The site on this target, a HEPN domain-containing protein from Bradyrhizobium, poses a problem of mixed chemistry. Its largely helical surface places aromatic and aliphatic side chains beside acidic, basic and other polar groups, so a binder must cover nonpolar surface while accommodating charges and hydrogen-bonding partners. All structures and outcomes here are computed, and none has been tested by experiment.

The target sequence, possibly one domain of the protein, is: MSTGLSDKDMAVIFKKDAGDYMIAAENLRVDENSIWLVGPTNFMRSHAIELLLKAALLANGWTVEQCRKKLGHKLVEAMDEAEALGLTLTDQTKNVIRTLSPLHEDYTFRYQTRTHFPIKQSRLMQSLNYLIGYIQ

The starting design, a 76-residue minibinder, is: MEFTDEQRRRLRRALLEIAEELGVDPSSAEKIYSALMNDDLDLGDRIFAIMRQFSDSPGGNRVVARMIAELAEILR

The binder meets the site mainly through its helices 3 and 4. Each variant is built on the running best, initially the starting design, and compared with it.

## Variant 1: R76H

R76H leaves the modelled interface essentially unchanged and is not kept. The binder's terminal arginine only grazes target N27, and the histidine finds no lasting partner. This loop position seems to contribute little with either side chain.

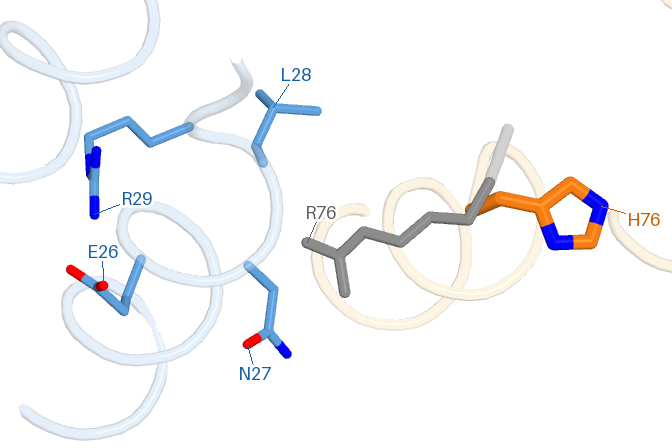
R76H near target N27 and L28, with the old side chain in gray, the new one in orange and target residues in blue. Here and below, any dashes link polar atoms that lie close in one sampled model; some don't hold up in repeat predictions, and the text doesn't count them.

## Variant 2: A72K

A72K is predicted to destabilize the complex and is discarded. In binder helix 4, A72 rests against target N27 and L28, whereas the lysine makes no stable contact. The backbone of binder A69 gains a hydrogen bond to target N27, but binder I47 leaves target P40 and binder N61 leaves target D17. A long, charged side chain may disturb the seating of the helix.

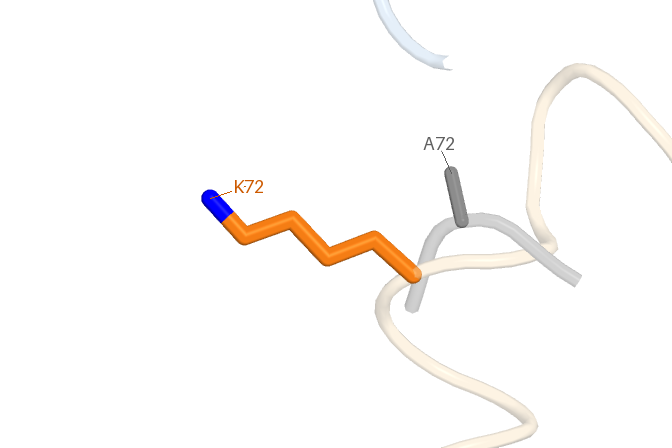
A72K with the old binder laid onto the new pose, and no target residue close enough to be drawn.

## Variant 3: R62F

With R62F the modelled interface deteriorates, so arginine stays. Binder R62, in helix 4, lies just within reach of target I13 and D17, while the phenylalanine packs against target D20. An aromatic ring is plausibly a poor partner for this acidic patch, despite the added contact.

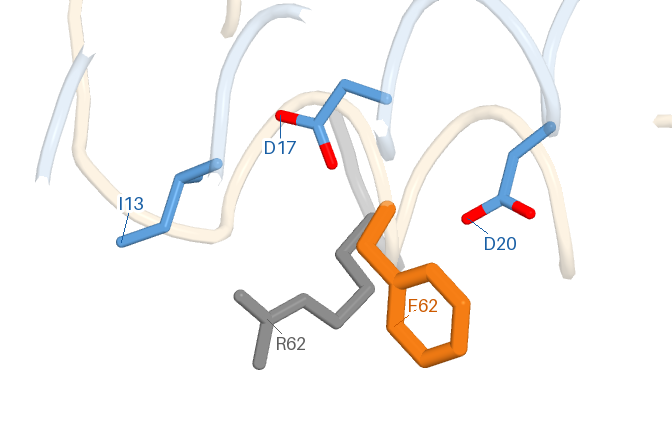
R62F beside target I13, D17 and D20.

## Variant 4: N61H

The N61H variant is less likely to bind, by the model, and is set aside. In helix 4, binder N61 packs against target D17 and Y21 and hydrogen-bonds to target Y21 and H47. Histidine keeps the bond to H47 and reaches target L51, but loses Y21. Farther away, binder D42 and D45 lose their salt bridges to target R114. The ring may fit this polar niche less well than the smaller amide.

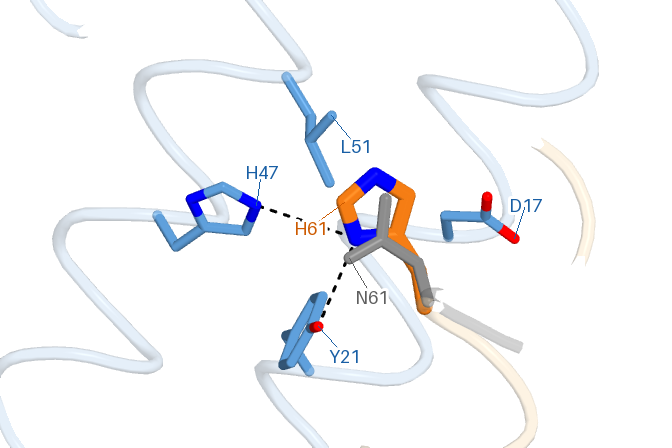
N61H among target D17, Y21, H47 and L51.

## Variant 5: N61H/A65I

N61H/A65I makes no appreciable difference to the predicted stability of the complex, and neither replacement is carried forward. Binder H61 now hydrogen-bonds to target Y21 and packs against target H47. One helical turn along, I65 covers target D20 and Y21, as alanine does. Since N61H alone is unfavorable, the isoleucine appears to offset its cost.

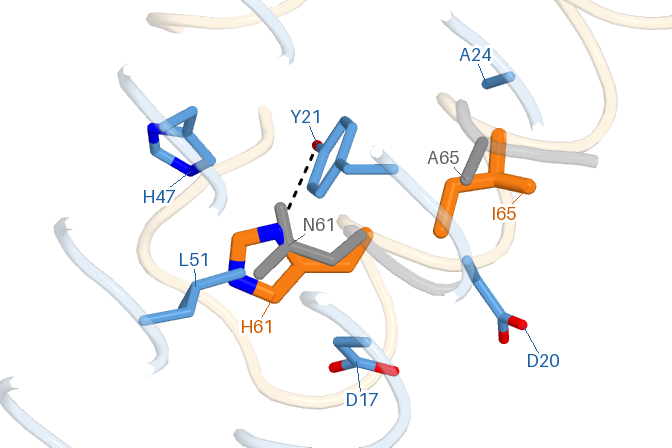
N61H/A65I with target D17, D20, Y21 and H47.

## Variant 6: M51Y

M51Y lowers the predicted likelihood of binding and is not retained. Binder M51 extends from helix 3 to target Y21, F43, M44 and H47. The tyrosine variant has no reliable pose, so its contacts cannot be interpreted. A flexible methionine may adapt to this cluster more readily than a rigid ring.

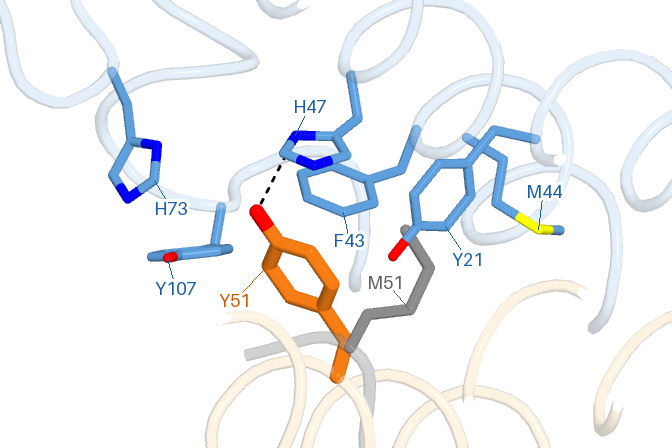
M51Y near target Y21, F43, M44 and H47.

## Variant 7: F48Y/M51F

The modelled interface deteriorates with F48Y/M51F, and both replacements are dropped. In helix 3, binder F48 lies against target G39, P40, F43, F109 and R110. Tyrosine hydrogen-bonds to the backbone of target Y107 and packs against Y107 and R110, giving up the rest of that patch. Binder F51 trades target H47 for P40, and the salt bridges to target R114 disappear. Lost nonpolar packing at position 48 is a possible cause, but the two effects cannot be separated.

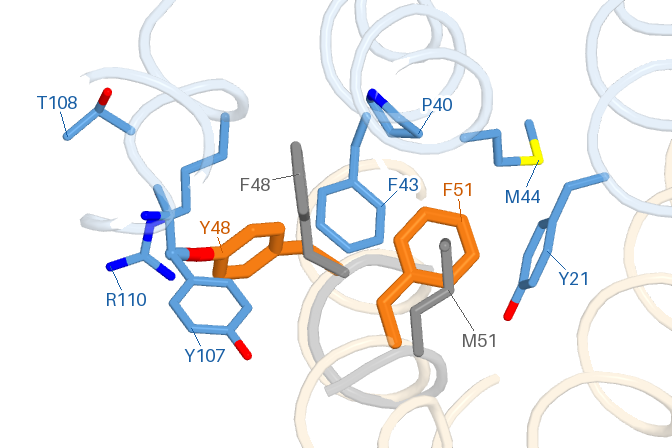
F48Y/M51F with target Y21, P40, F43, M44, Y107 and R110.

## Variant 8: D42Y/A72Q

D42Y/A72Q is predicted to destabilize the complex, leaving the starting design as the running best. The pair removes the loop carboxylate that bridges to target R114 and enlarges the alanine facing target N27 and L28. The resulting pose is too uncertain to show new contacts, and either replacement could be responsible.

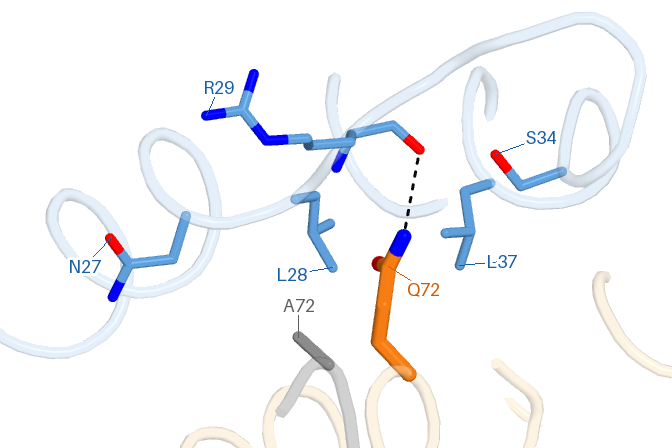
A72Q near target N27, L28 and L37.

## Variant 9: G44S/N61D

With G44S/N61D the modelled interface improves, and this variant becomes the running best. Binder G44, in helix 3, only brushes target L37 and P40. Serine packs against target W36 and P40 and hydrogen-bonds to the W36 backbone. Binder D61 preserves the hydrogen bonds to target Y21 and H47 and adds contact with target L51, although it brings a like charge near target D17.

Elsewhere, binder A69 meets target A24, and binder P58 leaves target M10. The serine's new contacts and the aspartate's ability to accept hydrogen bonds could both help, but neither replacement is tested alone.

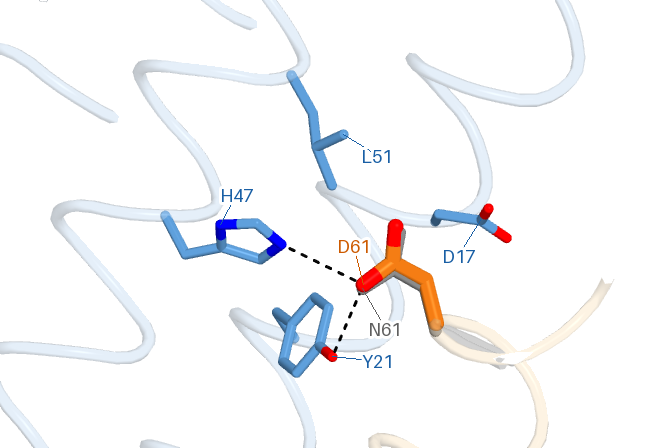
N61D among target D17, Y21, H47 and L51.

## Variant 10: A65I

A65I is predicted to stabilize the complex greatly and joins G44S/N61D in the running best. The isoleucine retains the alanine's contacts with target D20 and Y21 and extends to target D17. Binder S55 now packs against target H47, and binder R62 forms a salt bridge with target D17 while approaching the like charge of target K16. Binder A69 loses target A24. The branched side chain probably fills space that alanine leaves open, consistent with its apparent compensation for N61H.

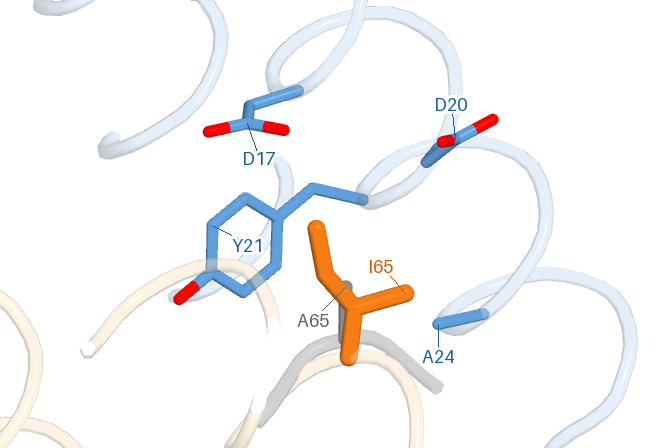
A65I against target D17, D20 and Y21.

## Variant 11: F48Q

By the model, the F48Q variant is far less likely to bind, so phenylalanine is retained. Glutamine hydrogen-bonds to the backbone of target R110 and Y111, but of the broad surface that the ring covers it packs only against R110. The pose shifts, taking binder M51 off target Y21 and M44 and binder S44 off target P40. New packing around target P40 and F43 evidently does not compensate, which suggests that F48 anchors the binder.

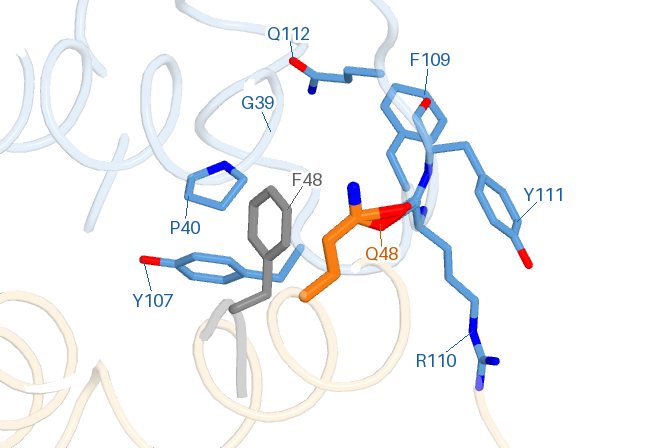
F48Q near target G39, P40, F109, R110 and Y111.

## Variant 12: S55A/R62A

S55A/R62A neither improves nor impairs the modelled interface to any clear degree, and the running best stands. At position 55 of binder helix 3, packing against target H47 fades to a marginal touch. Removing binder R62 eliminates salt bridges to target D17 and D20, but also the close approach to target K16. Attraction and repulsion may roughly cancel, although the accompanying S55A leaves this uncertain.

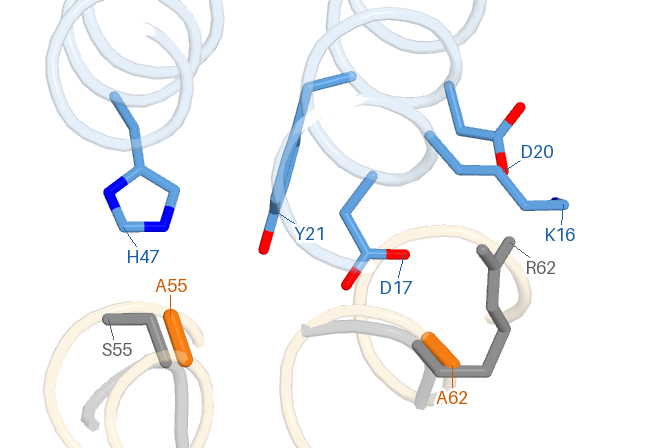
S55A/R62A with target K16, D17, D20, Y21 and H47.

## Variant 13: A72K

On the current running best, A72K is predicted to destabilize the complex severely and is again discarded. This time the binder's lysine packs against target N27 and hydrogen-bonds to it, but the alanine's contact with target L28 is lost. As in variant 2, the close approach permitted by a methyl group seems more valuable than a long polar side chain.

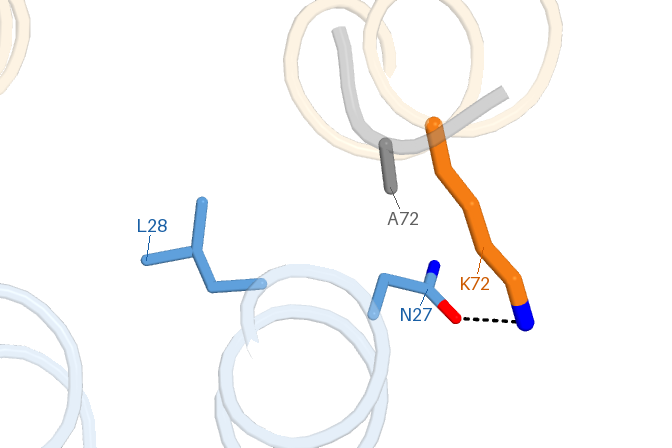
A72K beside target N27 and L28.

## Variant 14: S55L

S55L makes the design more likely to bind, by the model, and is added to the running best. Whereas binder S55 lies against target H47, leucine packs on target F43. Nearby, binder M51 moves from target Y21 and M44 to P40. The gain plausibly comes from extending the nonpolar face of helix 3 over the target's aromatic ring.

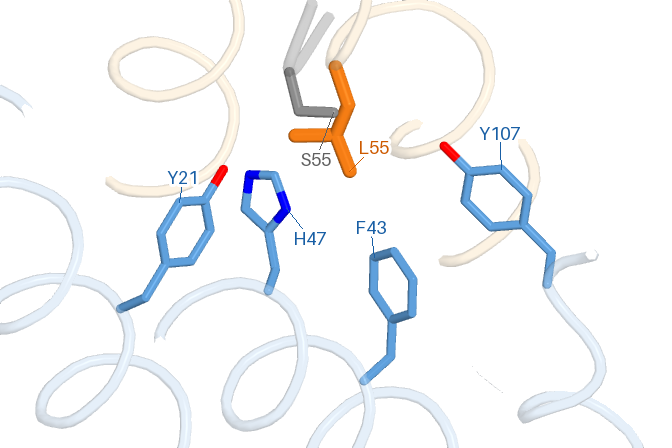
S55L near target Y21, F43, H47 and Y107.

## Variant 15: I47Q

The modelled interface deteriorates sharply with I47Q, which is not kept. Binder I47, in helix 3, packs against target P40, and the glutamine variant yields no dependable pose. A proline ring offers an amide no hydrogen-bonding partner, so loss of a nonpolar match is a reasonable, though unconfirmed, explanation.

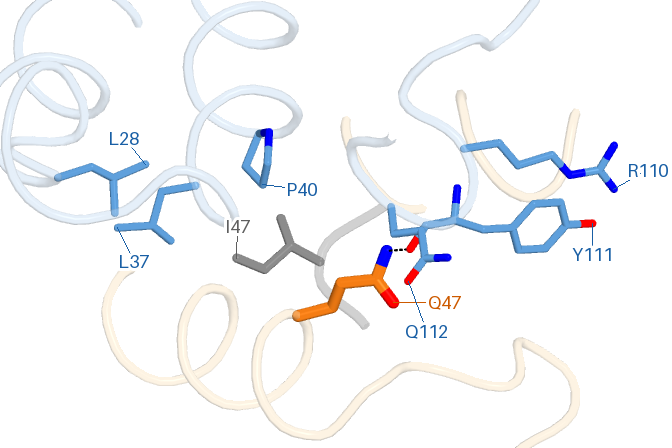
I47Q near target L28, L37 and P40.

## Variant 16: A72R

For A72R the prediction is a less stable complex, and alanine remains. Both side chains pack against target N27, and binder M51 regains target M44, so the contacts alone do not explain the decline. The result agrees with the lysine variants in disfavoring a long, basic residue here.

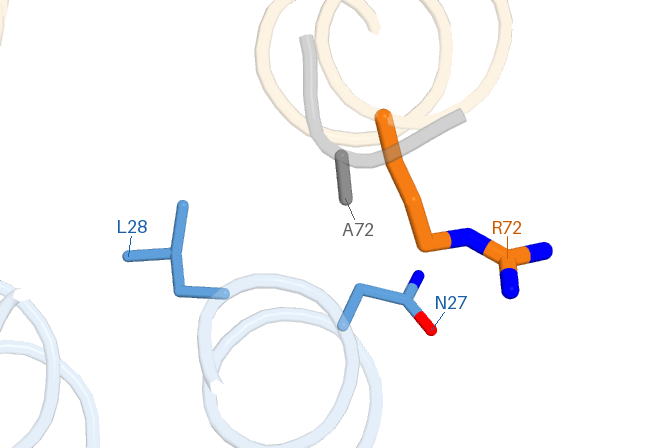
A72R beside target N27 and L28.

## Variant 17: R62K

R62K is predicted to destabilize the complex markedly and is not adopted. The binder's lysine keeps the salt bridges to target D17 and D20 and avoids arginine's close approach to target K16. These contacts do not account for the outcome, particularly as alanine is tolerated here alongside S55A.

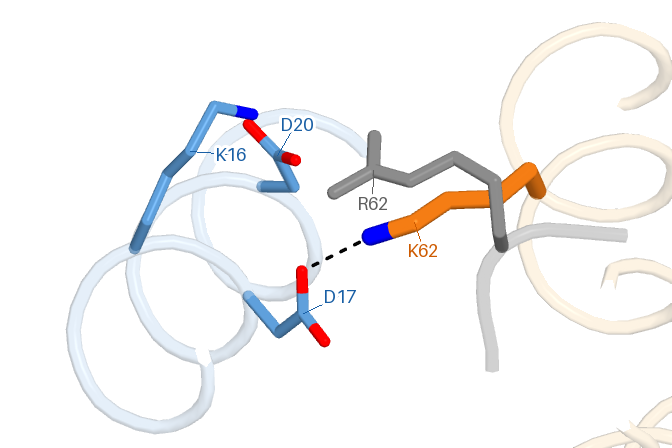
R62K with target K16, D17 and D20.

## The final design

The best design overall is variant 14, which carries G44S/S55L/N61D/A65I. By the model it is far more likely to bind than the starting design, and its interface is predicted with confidence.

Its sequence is: MEFTDEQRRRLRRALLEIAEELGVDPSSAEKIYSALMNDDLDLSDRIFAIMRQFLDSPGGDRVVIRMIAELAEILR

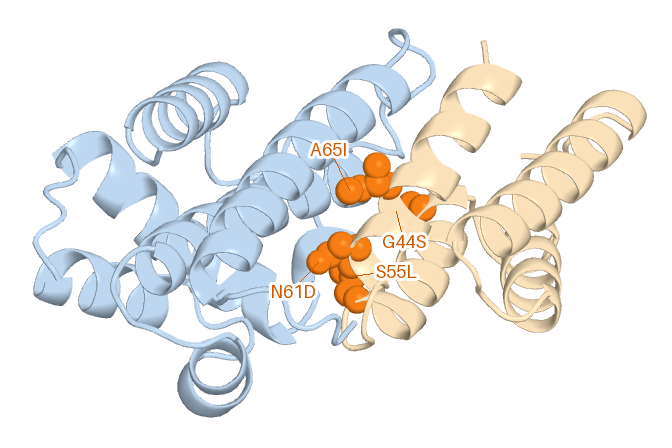
The whole final complex, with the target in pale blue, the binder in pale orange and side chains that differ from the start as orange spheres.

## What the target asks of a binder

On binder helix 3, the predictions favor a nonpolar face over target P40 and F43, with isoleucine at 47, phenylalanine at 48, flexible methionine at 51 and leucine at 55. On helix 4, they favor isoleucine at 65, against target D17, D20 and Y21, and a small residue at 72, facing target N27. Binder V64 and I68 add nonpolar packing but are never varied.

Position 61 appears to suit a compact polar side chain that hydrogen-bonds to target Y21 and H47. Aspartate there and serine at binder position 44 are supported only as a pair. At binder position 62, arginine is predicted to outperform lysine and phenylalanine, although its salt bridges may be dispensable.

The predictions argue against glutamine at binder positions 47 and 48, tyrosine at 51, histidine alone at 61, and long basic side chains at 72. New hydrogen bonds do not rescue the variants that give up nonpolar packing at 48 or 72, whereas both single replacements that improve the modelled interface put a larger aliphatic side chain in place of a small one.